# Substitutions in a minibinder against an acyl-CoA thioesterase

The starting design was an 88-residue helical minibinder that laid its second and third helices against the N-terminal region of an acyl-CoA thioesterase from Acidimicrobiales. All structures and changes in binding described here were computed, not measured.

Target sequence: MGISEEAAALYANDPSAVTYGIELIAADTDGAQVRMEIQPGMCNGLGIVHGGMVFLLADSAMAFASNSGDMPAVATSAEIDWLAPARAGQTLVATATRRWGSKRSGLWDITIATRDETDDTTIAVFRGRTRQVPRT

Starting design: SNIERARADLDQLEAILERLERNPQDFTPRVLARVIEKITDFMKHYIDGLAEARAAGDQAALAELDRLMRYRHYLSRRFSNIIRRKRQ

Predicted starting complex, target first:
């Protein structure tokens, strides 16, 4: 999986990617993968990454995947199940997969996991919905 | 330094974009990957440079980092224009 021209342009203009250190690894119309190292400022007082940061990374993966086609897309709904904690210094990888699409609607599953030299732990699973919108 | 590296990343990105603006046929998947590489390199050096500048209270470094981010924004818009023109 490479990086579509559309996702590349979106990433190049994404202030949140710089703010949070989100790396775009791959994106096309069928999916995307992004990576982010957990920084101390993303964590609560116990050093556990805030669930909203996990949500943000998943949403970013969905955005790059759903915007890899010829028409832009916006998120319309999402749900997440937080399954395990992660800590500062760990790296999160969010992998988006297109599950269904009809006309302008898209359905996406995103798995968020730690990247470990020996093993990966699933941190969360996310399901989101997008709608393609005309360019303005 | 991280600021010098961040600046160099953007200079290299601009050189790639200038080539693509003059020679649209050069816009290949390999060159696209190089564009993304320079953006990612800039991000890493910028984040480290910002952390260092804040820790040292270095206001001149903070101002330069702000200028580099505005330069990056400008280059990103040029990149988007290249993609738009390619589709026409």
């Amino acid at each position: 999986m490479g990086i579509s021209e559309e996702a590349a342009a979106l990433y190049a203009n994404d202030p949140s990617a710089v703010t949070y250190g989100i790396e775009l690894i791959a994106a096309d119309t069928d999916g995307a993968q992004v990576r982010m190292e957990i920084q101390p400022g993303m964590c609560n007082g116990l050093g556990i990454v805030h669930g909203g940061m996990v949500f943000l990374l998943a949403d970013s993966a969905m955005a790059f995947a759903s915007n890899s086609g010829d028409m832009p897309a916006v998120a319309t709904s999402a749900e997440i199940d937080w399954l395990a904690p992660a800590r500062a210094g760990q790296t999160l990888v969010a992998t988006a997969t297109r599950r269904w699409g009809s006309k302008r609607s898209g359905l996406w599953d995103i798995t968020i996991a730690t990247r470990d030299e020996t093993d990966d732990t699933t941190i969360a699973v996310f399901r989101g919905r997008t709608r393609q919108v005309p360019r303005t | 330094s991280n600021i010098e590296r961040a600046r160099a990343d953007l200079d290299q990105l601009e050189a790639i974009l200038e080539r693509l603006e003059r020679n649209p046929q050069d816009f290949t998947p390999r060159v696209l990957a190089r564009v993304i590489e320079k953006i990612t390199d800039f991000m890493k050096h910028y984040i480290d440079g910002l952390a260092e500048a804040r820790a040292a209270g270095d206001q001149a470094a903070l101002a330069e980092l702000d200028r580099l981010m505005r330069y990056r924004h400008y280059l990103s818009r040029r990149f988007s224009n290249i993609i738009r023109r390619k589709r026409q």

On binder helix 2, I36 and I39 lay against target Y11, M43 and Y46 met target V18, and K44 formed a salt bridge with target E23. On helix 3, F79 covered the target's A8, A9 and A12, while K86 and R87 paired with its E5 and E6. Each candidate was made from the running best and compared with it.

## M43N

Binder M43, on helix 2, rested against target V18, G21 and I22. Replacing it with asparagine was predicted to be very helpful, and the candidate became the running best. N43 retained only the V18 contact, so the contacts did not explain the gain. A shorter, polar side chain may have fitted better beside the target backbone.

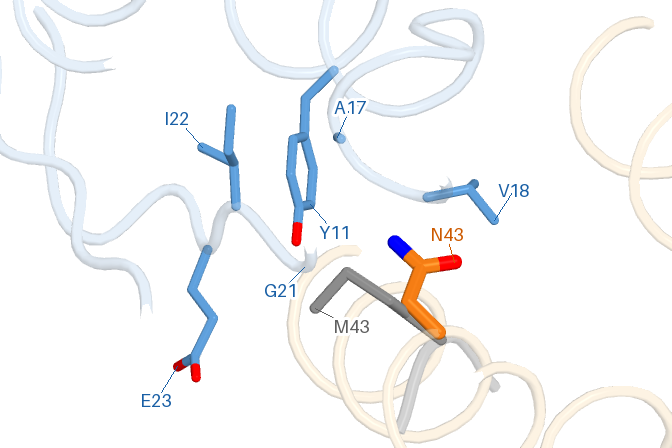
M43N beside target Y11, A17, V18, G21, I22 and E23, with the old side chain gray, the new one orange and target residues blue. Dashes in these pictures mark polar contacts in a single prediction; the discussion ignores those that don't recur across predictions.

## F27H and S76F

Binder F27, in a loop, grazed target E5, and S76 on helix 3 hydrogen-bonded to the backbone of target A12. Together, F27H and S76F were predicted to be very harmful and were dropped. The binder could no longer be placed reliably. A bulky ring at 76 may have crowded A12, but neither substitution was tested alone.

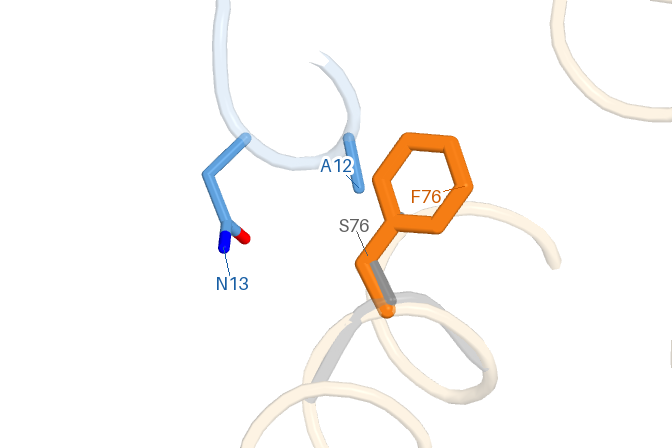
S76F with target A12 and N13.

## T40V and F79V

This candidate put valine at binder T40, which hydrogen-bonded to target Y11 and touched E23, and at F79, which covered target A8 and A12. The pair was predicted to be harmful and was not kept. V40 touched Y11 and E23 without the hydrogen bond, and V79 reached only A12. Either loss could have contributed.

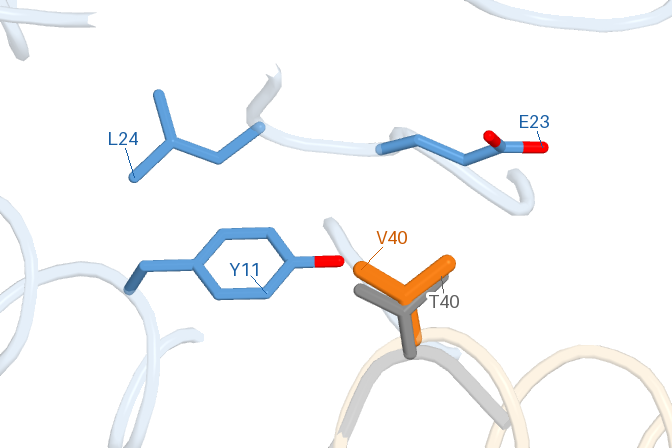
T40V with target Y11, E23 and L24.

## N43M and S80G

Binder N43, next to target V18, reverted to methionine, while S80, hydrogen-bonded to target N13, became glycine. The combination was predicted to be very harmful, and the running best stood. No dependable binding arrangement emerged. Undoing M43N might have been enough to explain the decline, although glycine also lacks the hydroxyl and tends to destabilize helices.

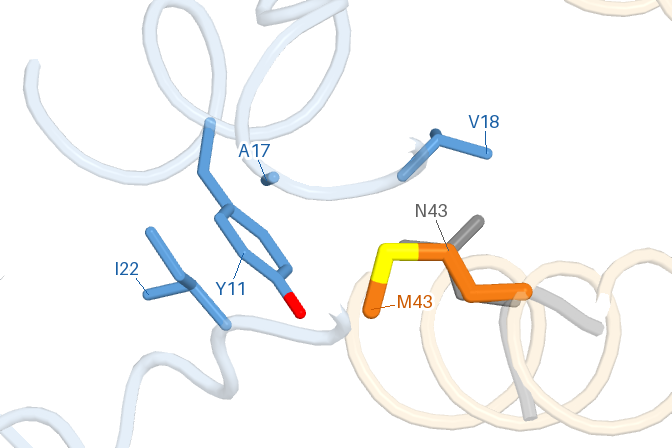
N43M with target Y11, A17, V18 and I22.

## I36L and I83F

Binder I36 sat among target I3, A8 and Y11, and I83 lay against target E5 and A9. Changing them to leucine and phenylalanine, respectively, was predicted to be very harmful, so both isoleucines stayed. The binder's position became uncertain. Altered branching or added bulk may have spoiled a close fit, but their effects could not be separated.

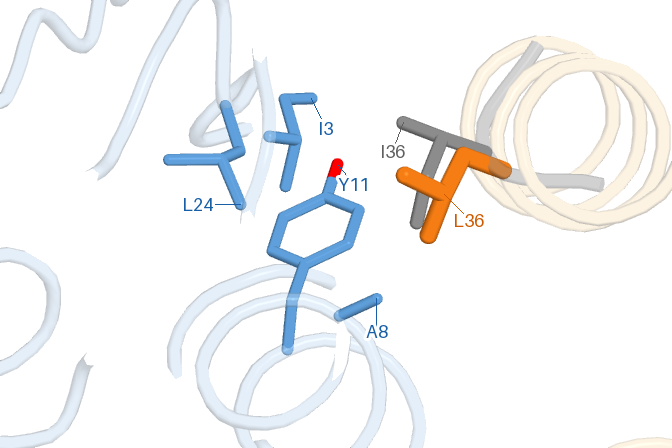
I36L with target I3, A8, Y11 and L24.

## L32K

Early in binder helix 2, L32 contacted target E5 and A8. Lysine here was predicted to be very harmful and was discarded. K32 kept those contacts, reached target I3 and hydrogen-bonded to its backbone. The cost of partly burying a charge in place of leucine probably outweighed these additions.

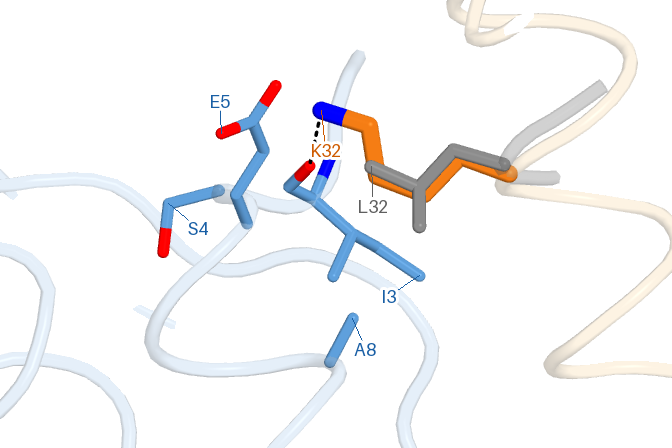
L32K with target I3, S4, E5 and A8.

## R87N

At the end of binder helix 3, R87 formed a salt bridge with target E6. Asparagine was predicted to be harmless but no improvement, and the running best kept arginine. N87 hydrogen-bonded to target E5 instead, suggesting that one polar interaction could replace another at this edge.

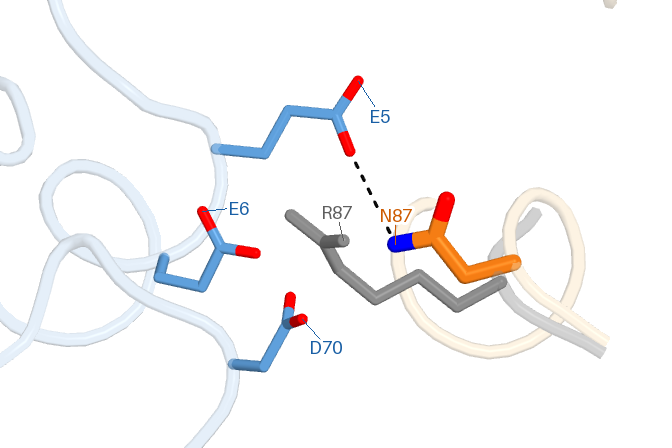
R87N with target E5, E6 and D70.

## S76V

Binder S76 touched target A12 and hydrogen-bonded to its backbone. The substitution to valine was predicted to be helpful and was carried forward. V76 gave up the hydrogen bond but fitted against both A12 and N13, while binder M69 lost contact with target V18. A compact nonpolar group apparently suited this alanine-rich surface better than a hydroxyl.

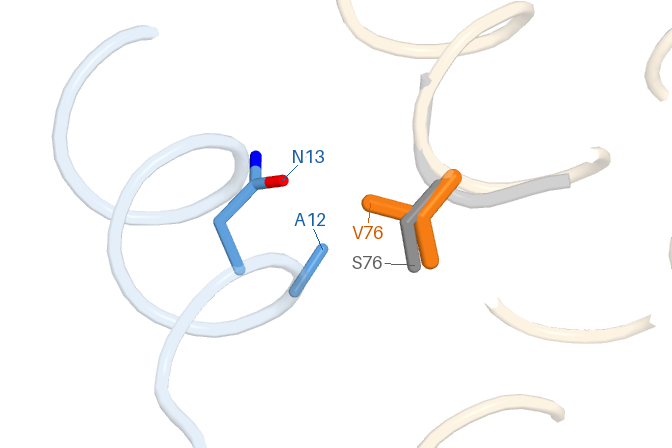
S76V with target A12 and N13.

## V76E

Glutamate next replaced binder V76, which lay against target A12 and N13. This was predicted to be very harmful, and valine remained. E76 touched the same residues, although binder R87 no longer nestled against target E6. A carboxylate was probably costly to bury against alanine, particularly on an already acidic stretch of the target.

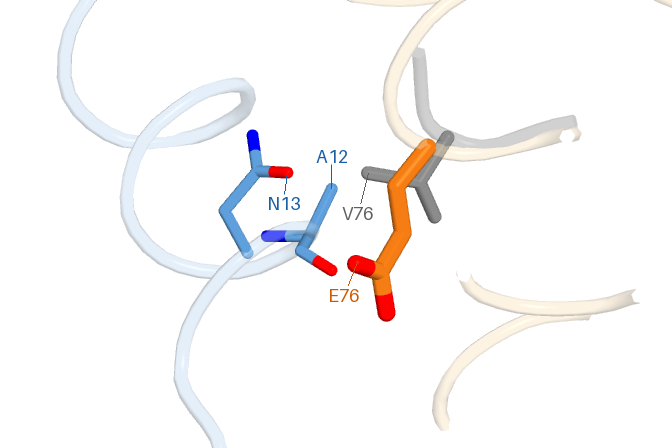
V76E with target A12 and N13.

## P29Q and I47R

On binder helix 2, P29 had no consistent target contact and I47 touched target V18. Introducing glutamine and arginine, respectively, was predicted to be helpful, and both entered the running best. Q29 hydrogen-bonded to the backbone of target I3, and R47 to that of V18 while still lying against it. Binder K44 lost its contact and salt bridge with target E23. The new bonds plausibly anchored the helix, though neither substitution could be credited alone.

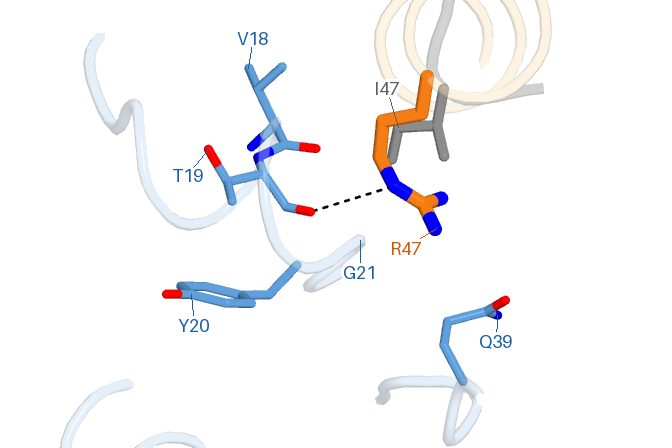
I47R with target V18, T19, Y20, G21 and Q39.

## F79V

Binder F79, spanning target A8 and A12, was now changed to valine on its own. The substitution was predicted to be harmful and was not retained. V79 made no lasting contact with the target. Because alanines project so little, a large binder side chain was probably needed to reach them from here.

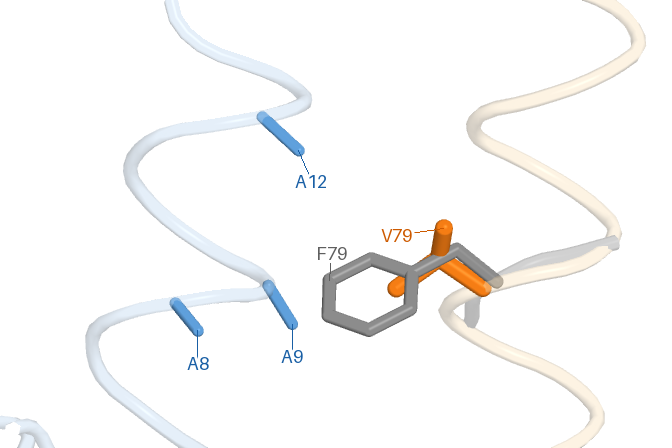
F79V with target A8, A9 and A12.

## F79Q

Another candidate exchanged the same binder ring, over target A8 and A12, for glutamine. It was predicted to be very harmful, leaving phenylalanine in place. Q79 only brushed A8, A9 and A12. Binder L32, S80 and I83 also lost their respective interactions with target A8, N13 and A9, which suggested that the ring helped seat both helices.

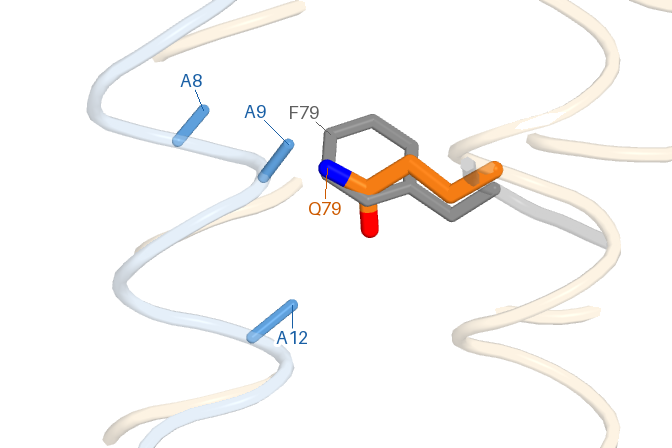
F79Q with target A8, A9 and A12.

## D48R

Binder D48, on helix 2, had no regular partner on the target. Reversing its charge with arginine was predicted to be harmless, without a gain, and the running best was unchanged. R48 skimmed target E37, while binder R47 lost its hydrogen bond to target V18. These changes may have been minor or may have offset each other.

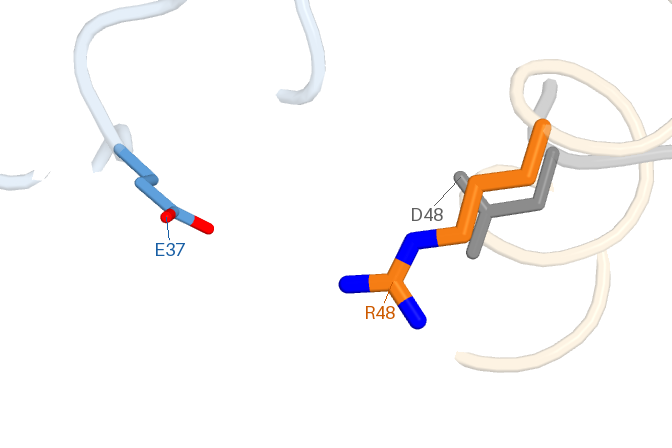
D48R with target E37.

## N43M

Binder N43, touching target V18, reverted to methionine without an accompanying substitution. This was predicted to be harmful, so asparagine stayed. M43 again reached target V18, G21 and I22, and binder K44 regained its salt bridge with target E23. The added contacts did not account for the outcome, but the preference for asparagine now held in two backgrounds.

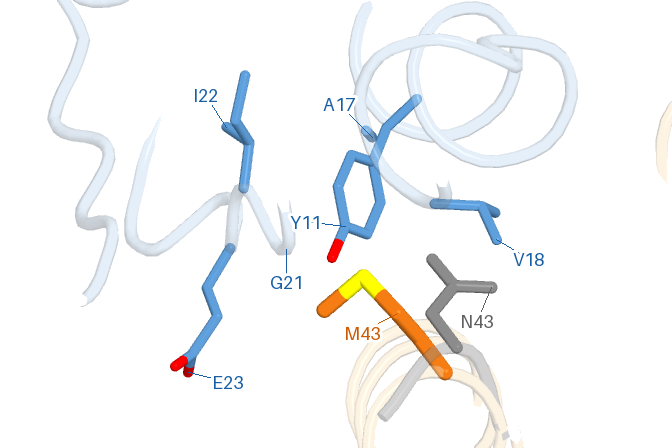
N43M with target Y11, A17, V18, G21, I22 and E23.

## Y46L

The ring of Y46, on binder helix 2, leaned on target V18. Leucine in its place was predicted to be harmful and was set aside. L46 made only marginal contact with V18, so hydrophobic character without the ring's reach and breadth seemed insufficient.

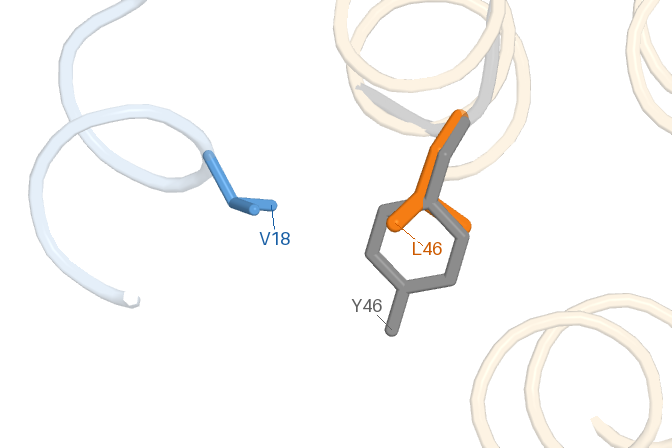
Y46L with target V18.

## R72M

From binder helix 3, R72 donated a hydrogen bond to the backbone of target A12. A change to methionine was predicted to be harmful and was not adopted. M72 had no persistent target contact. Binder S80 also lost its bond to target N13, although L32 gained contact with target I3. Removal of the hydrogen-bond donor was the likely cause.

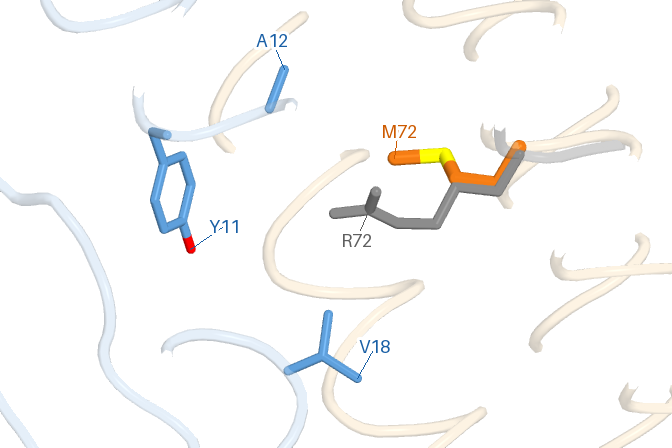
R72M with target Y11, A12 and V18.

## R72L

Leucine then replaced binder R72, the hydrogen-bond partner of target A12. The substitution was predicted to be very harmful, and arginine was retained. L72 scarcely reached A12, while binder M69 regained contact with target V18. Like methionine, leucine could not supply the bond, and its shorter, branched shape may have fitted even less well.

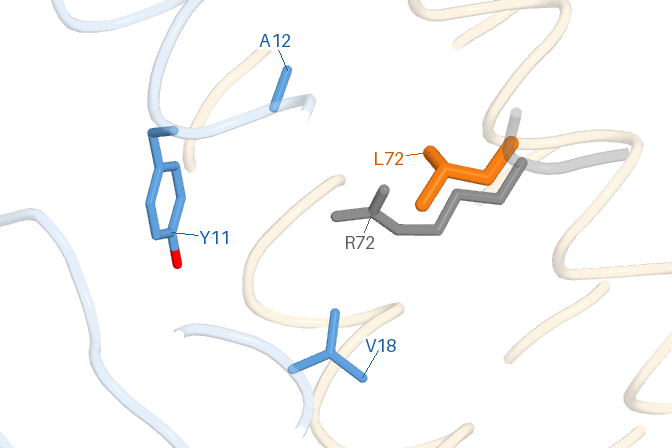
R72L with target Y11, A12 and V18.

## I39L

In the middle of binder helix 2, I39 contacted target Y11 and A12. Its isomer leucine was predicted to be harmless but offered no advantage, so isoleucine stayed. L39 kept A12 and lost Y11, perhaps at little cost because binder I36 and T40 also engaged that tyrosine.

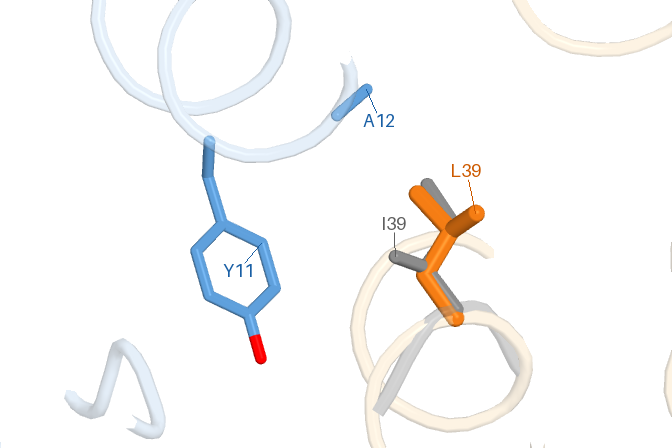
I39L with target Y11 and A12.

## The design with P29Q, M43N, I47R and S76V

The best design overall carried these four substitutions, which together were predicted to be very helpful relative to the start. Its interface was modelled with confidence.

Final design: SNIERARADLDQLEAILERLERNPQDFTQRVLARVIEKITDFNKHYRDGLAEARAAGDQAALAELDRLMRYRHYLVRRFSNIIRRKRQ

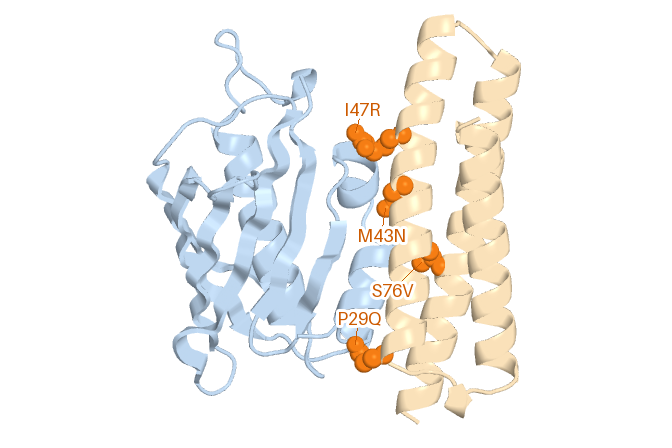
The whole final complex, with the target pale blue, the binder pale orange and side chains that differ from the start as orange spheres.

## What the predictions favored

The predictions favored a nonpolar center over the target's A8, A9, Y11 and A12. Single substitutions supported an aromatic ring at binder position 79, a compact valine at 76 and leucine over lysine at 32. Position 39 accepted isoleucine or leucine. Binder I36 and I83 completed this surface, but were changed only together.

Around that center, the favored designs directed long hydrogen-bond donors at the target backbone: binder R72 to A12 and, on joint evidence only, Q29 to I3 and R47 to V18. Beside target V18, the predictions preferred tyrosine at binder position 46 and a small, polar asparagine at 43. Peripheral binder positions 48 and 87 tolerated the polar alternatives tried.

The changes to avoid, by these predictions, were lysine at 32, glutamate at 76, smaller nonaromatic side chains at 46 or 79, nonpolar replacements at 72 and methionine at 43. Extra contacts alone were a poor guide to predicted binding, since both K32 and M43 touched more of the target and still fared worse.